# Designing a minibinder against ribosome maturation factor RimM

The target is ribosome maturation factor RimM from Reichenbachiella.

Target sequence, possibly one domain of the protein: MTVDDCYQIGHVIKTHGLKGEVQLFLDVDNPLAYQEMESMLVQQDDSLIPFFIEHLQISASKAIAKFEEVDDIEEAKVLVASQLYLPLSVLPDLEAGEYYLHQLVGMDLYDKDNYIGKVKELFEIGPQELISVIHQEKEVLIPLKDEIIKKVDIQNNRIDADIPDGLIDIYLEDEN

Starting binder: HRPLTKAEQAAKLQRFRPIVLSLKRKLERRVARNGGRMNKEMRTIARMIEEPMEAYRIGVEELRNQ

Here is the predicted structure of the unmutated complex.
């Protein structure tokens, strides 16, 4: 498994206490979504090494973690500054509203099982959330609403949508 | 997650504006070709444009008031 099959979730800041705990920085949009994770990948040299979590207590963007087999401060010191990853495959399938918005960029969008294109950009402007998708060399805006976005499948890099008839076609019209 | 700077907000609006205005023009052209009347498909598209246009207006107003 390479870094290309994973996404970074943060790094180890420092040791915590004398019994092997460490403080993590969780560089993710919603740290609390990770409260139930059972393991993570810790980069050591050129390798991603699995570490299993005994307990994890998240507060804002920081967490205190106790890893299995890391039982004293000297073992914990080895982990300081290490980068932290999760495999893309461990994220569950999400219903609309459960995905992390930044993860949508680069995903493949399907409308009623027809491929539309890859998500190019996320727009969070005022109270509105939209994505742009390149379809037939045109940039199409899709609102992130439950009646449109039906399923977000991180593992398969796929968004399933039900886009109103005619919306995509109008973007394909000539500017003139 | 940090608030966007004024420059970052302006850059987002510069990227957003041509897309939403192009869509608005295309809908207006379809309505004109249909004698100024909206059919069901056009009304659906108009509802979908409303949110992007409102987001654009809010973003511009926020920059003006900074």
């Amino acid at each position: 498994m390479t870094v290309d099959d994973c996404y970074q979730i943060g790094h180890v800041i420092k040791t915590h206490g004398l019994k092997g705990e460490v403080q993590l920085f969780l560089d993710v949009d919603n740290p609390l979504a990770y409260q139930e994770m059972e393991s993570m990948l810790v980069q050591q040299d050129d390798s991603l090494i699995p570490f299993f979590i005994e307990h994890l207590q998240i507060s804002a963007s920081k967490a205190i973690a106790k890893f299995e087999e890391v039982d004293d401060i000297e073992e914990a010191k080895v982990l300081v500054a290490s980068q932290l990853y999760l495999p893309l495959s461990v994220l569950p399938d999400l219903e609309a509203g459960e995905y992390y918005l930044h993860q949508l960029v680069g995903m493949d969008l399907y409308d009623k099982d027809n491929y539309i294109g890859k998500v190019k950009e996320l727009f969070e402007i005022g109270p509105q959330e939209l994505i742009s998708v390149i379809h037939q060399e045109k940039e199409v805006l899709i609102p992130l609403k439950d009646e449109i976005i039906k399923k977000v499948d991180i593992q398969n890099n796929r968004i399933d949508a039900d886009i109103p008839d005619g919306l995509i076609d109008i973007y394909l019209e000539d500017e003139n | 997650h940090r608030p966007l700077t004024k420059a970052e907000q302006a850059a987002k609006l510069q990227r957003f504006r041509p897309i939403v205005l192009s869509l608005k023009r295309k809908l207006e052209r379809r309505v004109a070709r249909n004698g100024g009347r909206m059919n069901k498909e056009m009304r659906t598209i108009a509802r979908m444009i409303e949110e992007p246009m409102e987001a654009y207006r809010i973003g511009v107003e926020e920059l003006r008031n900074q």

All structures and binding changes described here are computed predictions, not measurements.

## 1. A32E

After A32E, the binder likely binds as before. Position 32 lies in the binder's first helix, where neither alanine nor glutamate makes lasting contact with the target, so the added charge has no evident partner. The starting design remains the template, the best design so far, on which the next mutant is built.

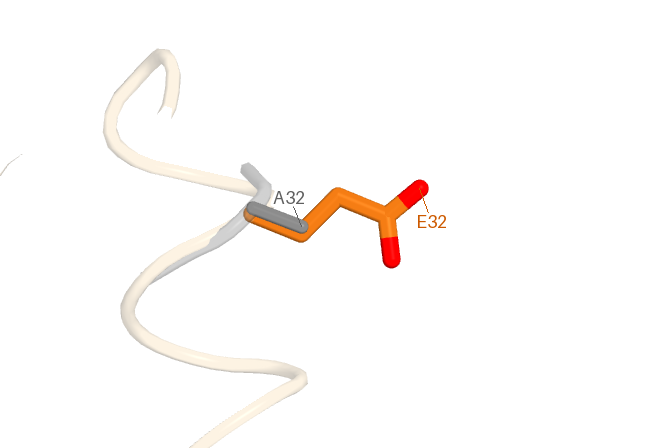
A32E, with the old binder laid onto the new pose and no target residue near enough to draw; close-ups show old side chains in gray, new ones in orange and target residues in blue. Here and below, any dashes link polar atoms that lie close in one sampled model; the description keeps to bonds found in a majority of the models.

## 2. P18E

The predicted affinity conferred by P18E exceeds that of the template. Neither residue at this first-helix position engages the target. Proline lacks a backbone amide hydrogen, so replacing it may allow a more regular helix.

Contacts shift elsewhere. Binder R29 now rests against target E175 instead of N176, and binder I58 reaches target G126. Binder R15 loses contact with target F123, and binder K26 loses its salt bridge to target E175. P18E is carried forward.

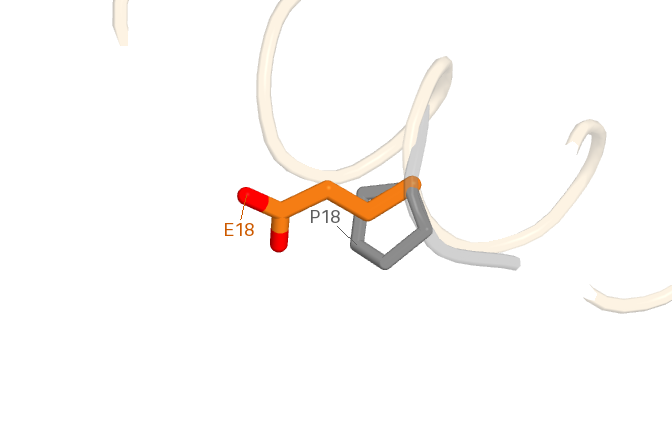
P18E, with no target residue close enough to be drawn.

## 3. E62A

The E62A mutant is predicted to engage the target less strongly than the template does. E62, near the end of the binder's second helix, only grazes target G126, and alanine gives up that touch. So marginal a contact does not readily explain the decline. The template keeps E62.

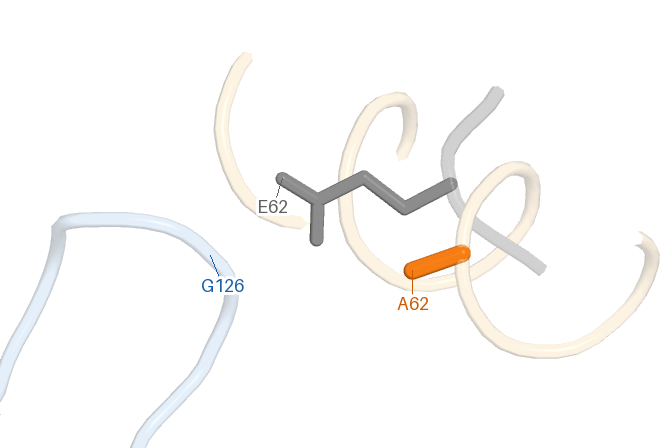
E62A beside target G126.

## 4. R17Y and A32E

Binding is evaluated for R17Y with A32E, which together help predicted binding. Neither first-helix position holds a contact with the target before or after replacement. Elsewhere, binder K26 settles against target Y171, and binder R29 regains target N176.

A32E alone was neutral on the starting design, which hints at a role for the tyrosine. However, R17Y is never tried alone and the template now includes P18E, so the gain belongs to the pair. Both replacements are carried forward.

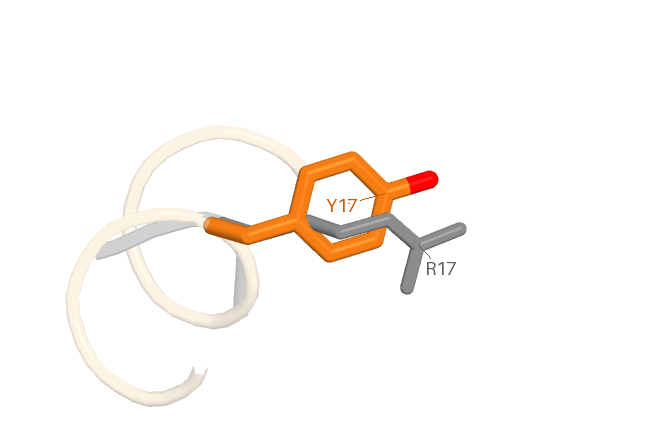
R17Y, with no target residue near enough to appear.

## 5. R15F

Our model estimates that R15F greatly diminishes binding. In the template, R15 of the first helix forms salt bridges with target E121 and E139, despite the like charge of target K120 nearby. Phenylalanine cannot pair with these carboxylates, and losing that attraction is a plausible cause. The mutant cannot be placed reliably on the target, so its contacts are unknown. R15 stays.

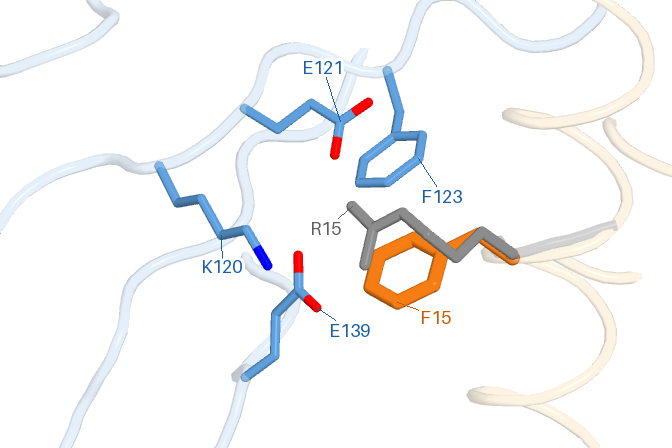
R15F, with the mutant laid onto the earlier design's pose near target K120, E121, F123 and E139.

## 6. I19K

After I19K, the binder likely binds far more loosely. I19, in the first helix, sits against target F123, E139 and L141. Lysine keeps these neighbours and adds a salt bridge to E139, but binder R15 loses its own bridge to that residue.

Binder E41 gains a hydrogen bond to the backbone of target G166, and binder R15 and K26 move clear of the like charges of target K120 and K138, yet these changes do not compensate. A flexible, charged chain probably fits this largely hydrophobic spot poorly and may compete with R15. The replacement is dropped.

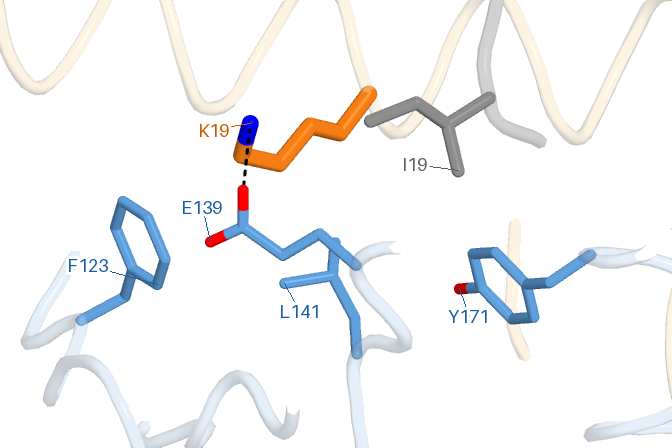
I19K among target F123, E139, L141 and Y171.

## 7. I19L

The expected affinity conferred by I19L trails that of the template, though by less than with lysine. Leucine touches the same target residues as isoleucine: F123, E139 and L141. It is similarly hydrophobic but branches farther from the backbone. Together, the two mutants suggest that this site favors isoleucine's shape as well as its nonpolar character. I19 stays.

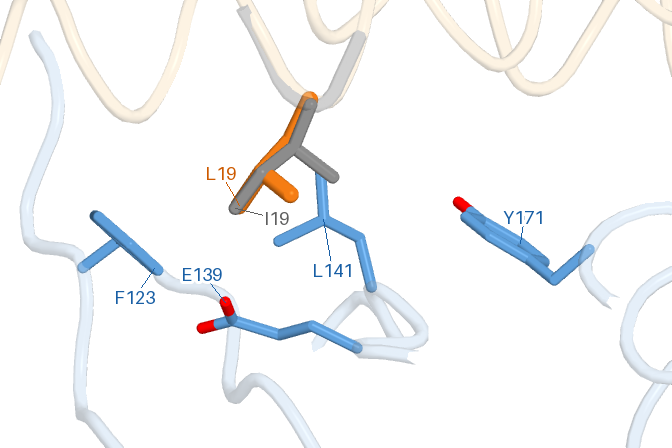
I19L with target F123, E139, L141 and Y171.

## 8. E41P

The E41P mutant is modelled as engaging the target less strongly than the template does. E41, in the second helix, lies against target loop residues D165 and G166, whereas proline merely brushes D165. Removing a negative charge beside an aspartate might seem helpful, but the lost packing and proline's constraint on the backbone may matter more. E41 is retained.

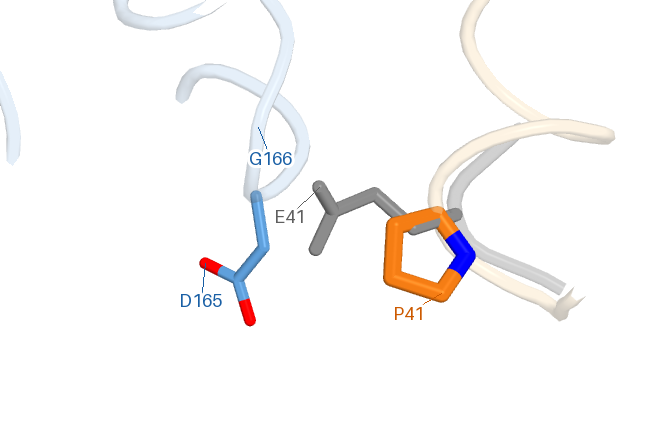
E41P next to target D165 and G166.

## 9. E62Q

Binding is evaluated for E62Q, which is predicted neither to help nor to hurt. Glutamine keeps glutamate's length and its faint contact with target G126, suggesting that the charge matters little here. At the binder's far end, H1 loses contact with target H102 at no apparent cost. The template is unchanged.

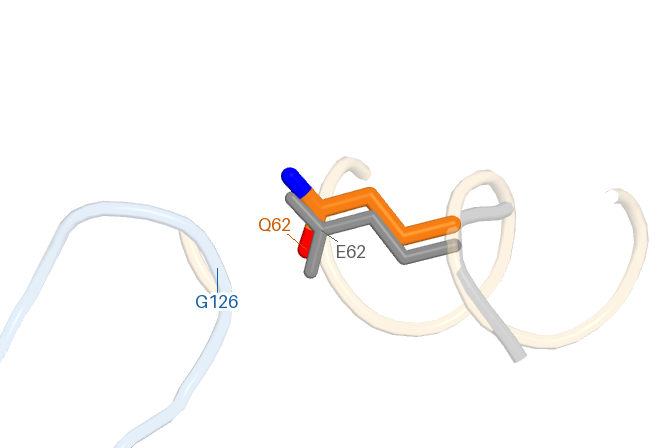
E62Q near target G126.

## 10. K12H

Our model estimates that K12H sharply diminishes binding. K12, in the first helix, lies along target E121 and F123, forms a salt bridge with E121 and donates a hydrogen bond to the backbone of target L122.

Histidine still touches F123 and hydrogen-bonds to E121, but the salt bridge and backbone bond are gone. Being shorter and mostly uncharged at neutral pH, it probably cannot serve both partners on this strand as lysine does. K12 stays.

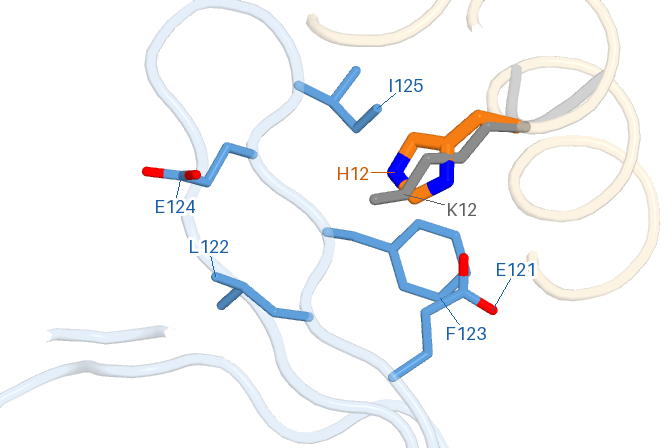
K12H, with the old binder laid onto the new pose beside target E121, L122, F123, E124 and I125.

## 11. L27I

After L27I, the binder likely binds much more loosely. Both side chains at this first-helix position rest against target I170, so the contacts do not account for the drop. Isoleucine branches right beside the backbone and is less favorable in a helix than leucine, which could disturb the binder's own packing. The template keeps L27.

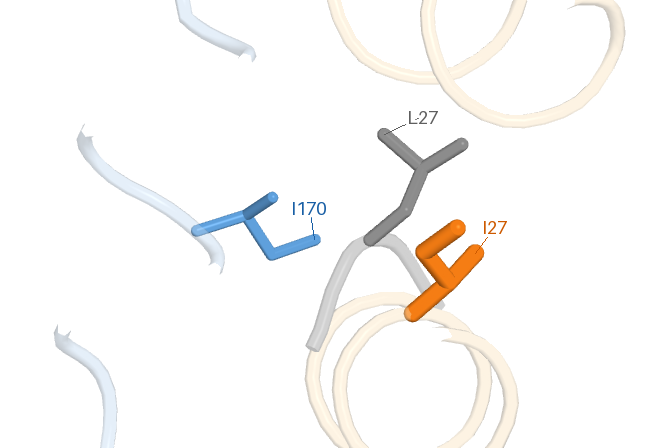
L27I against target I170.

## 12. E51A

The computed affinity conferred by E51A falls far below that of the template. E51, in the second helix, forms a salt bridge with target loop residue K145. Alanine has neither the charge nor the reach for this and makes no stable contact. Binder A55 also slips away from target Q128, suggesting that the bridge helps position this helix. The replacement is dropped.

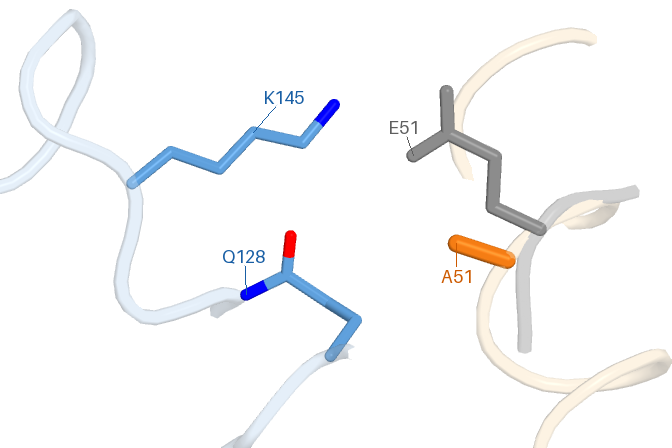
E51A with target Q128 and K145.

## 13. E51F

The E51F mutant is predicted to engage the target far less strongly than the template does. Phenylalanine trades the salt bridge to target K145 for packing against target Q128, L130 and P143, while binder K26 loses contact with target Y171.

A small and a bulky nonpolar side chain both fare badly here, so the lost charge pair is the likeliest shared cause. Touching more of the target does not appear to make up for it. E51 stays.

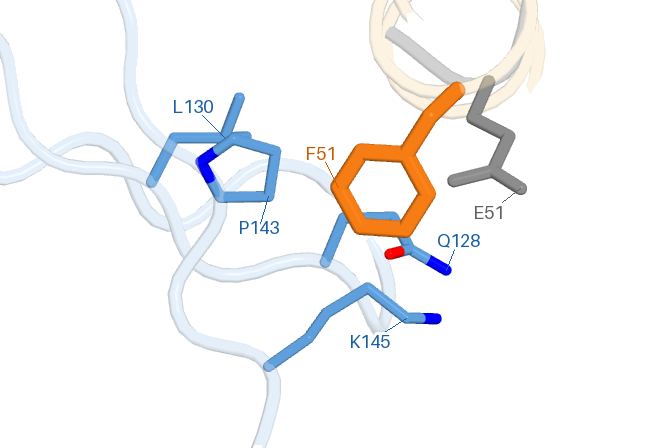
E51F among target Q128, L130, P143 and K145.

## 14. S22K

Binding is evaluated for S22K, which hurts predicted binding. S22, in the first helix, only skims target E175. Lysine could in principle pair with that glutamate, but it too makes only a glancing contact. One helical turn away, binder K26 loses its packing against target Y171, so the longer, positive side chain may be unsettling its neighbour. S22 is retained.

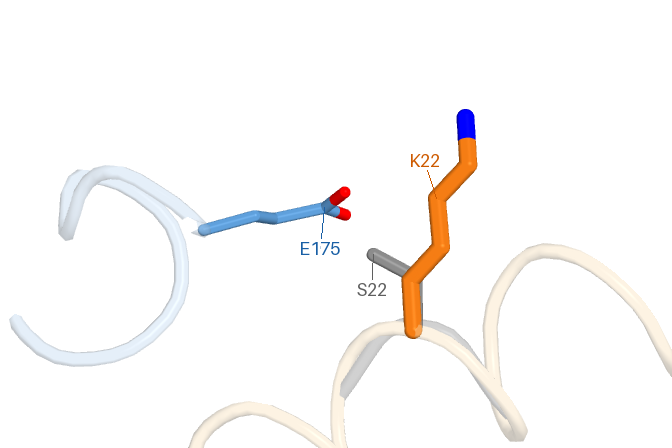
S22K near target E175.

## 15. P52D

Our model estimates that P52D boosts binding. P52, in the second helix, makes only slight contact with target Q128 and L130. Aspartate forms a hydrogen bond to Q128, giving this position a definite polar partner. Removing proline may also relax the helix, and this mutant cannot separate the two effects.

The gain comes despite costs elsewhere. Binder L27 and R30 lose contact with target I170, binder R29 loses a hydrogen bond to the backbone of target N176, and binder E41 comes close to the like charge of target D165. P52D is carried forward.

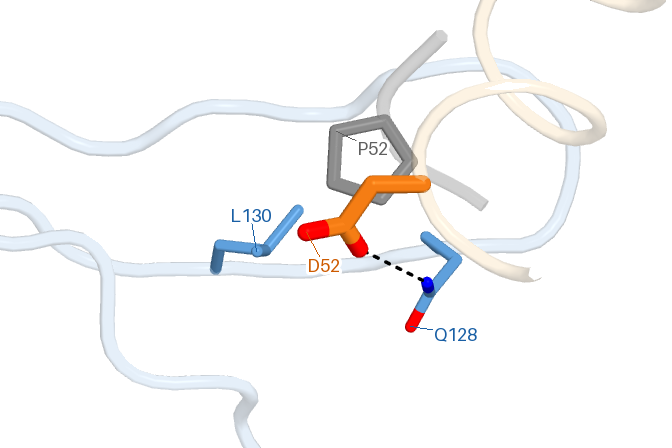
P52D beside target Q128 and L130.

## 16. E62A

After E62A on this template, the binder likely binds as before. Alanine again gives up the light touch on target G126, and binder M48 loses contact with target L167. The same replacement was unfavorable before R17Y, A32E and P52D were present, so its effect may depend on the surrounding design; the contacts do not show why. The template keeps E62.

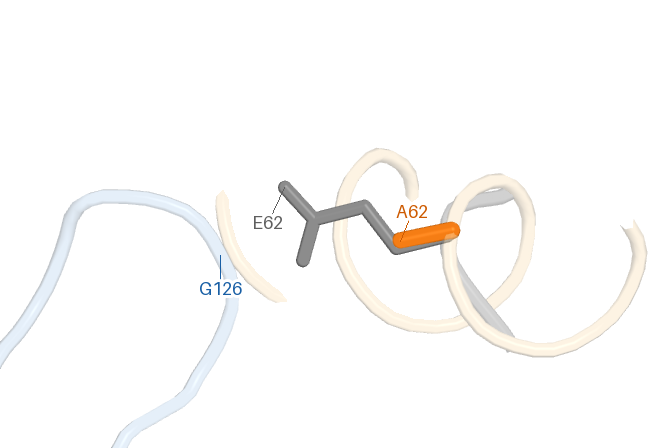
E62A with target G126.

## The best design and what RimM wants from a binder

The best design is the mutant from trial 15, carrying R17Y, P18E, A32E and P52D. It is predicted to bind far better than the starting design, with a confidently modelled interface.

Final binder: HRPLTKAEQAAKLQRFYEIVLSLKRKLERRVERNGGRMNKEMRTIARMIEEDMEAYRIGVEELRNQ

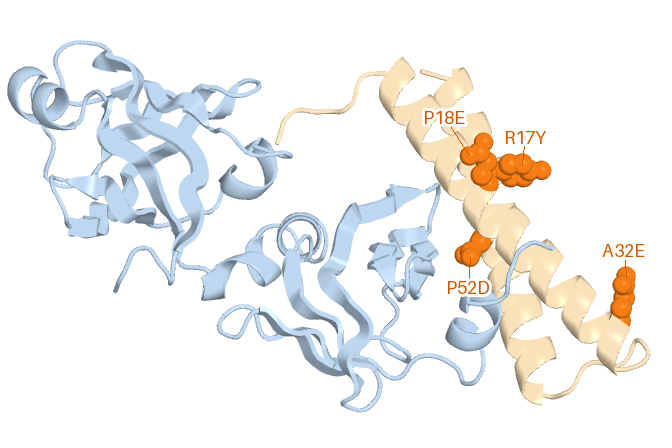
The whole final complex, with the target in pale blue, the binder in pale orange and side chains that differ from the start as orange spheres.

The predictions favor a hydrophobic centre flanked by well-placed charges. In the binder's first helix, L13, F16 and I19 cover target F123, I125, L130 and L141, while L23 meets target L167, I170 and Y171. In the second helix, I45 and M48 together cover target P143, P164, L167 and I170, and A55 and I58 lie along target I125 to Q128. Of these nonpolar positions only 19 is varied, and it prefers isoleucine to leucine or lysine.

Around this centre, the predictions favor long, positive side chains at binder positions 12 and 15, facing target E121 and E139, and glutamate at 51, facing target K145. Aspartate at 52 supplies a hydrogen bond to target Q128. Binder K26 and R30 pair with target E175 and E173, respectively, although neither is tested by replacement.

The predictions argue against trading the salt bridges at 12, 15 or 51 for neutral side chains, adding lysine at 19 or 22, or placing proline at 18, 41 or 52. They also favor keeping leucine at 27 over isoleucine, even though that leucine no longer touches the target in the final model. Positions outside the interface deserve attention too, since D52 is the only retained replacement that contacts RimM directly.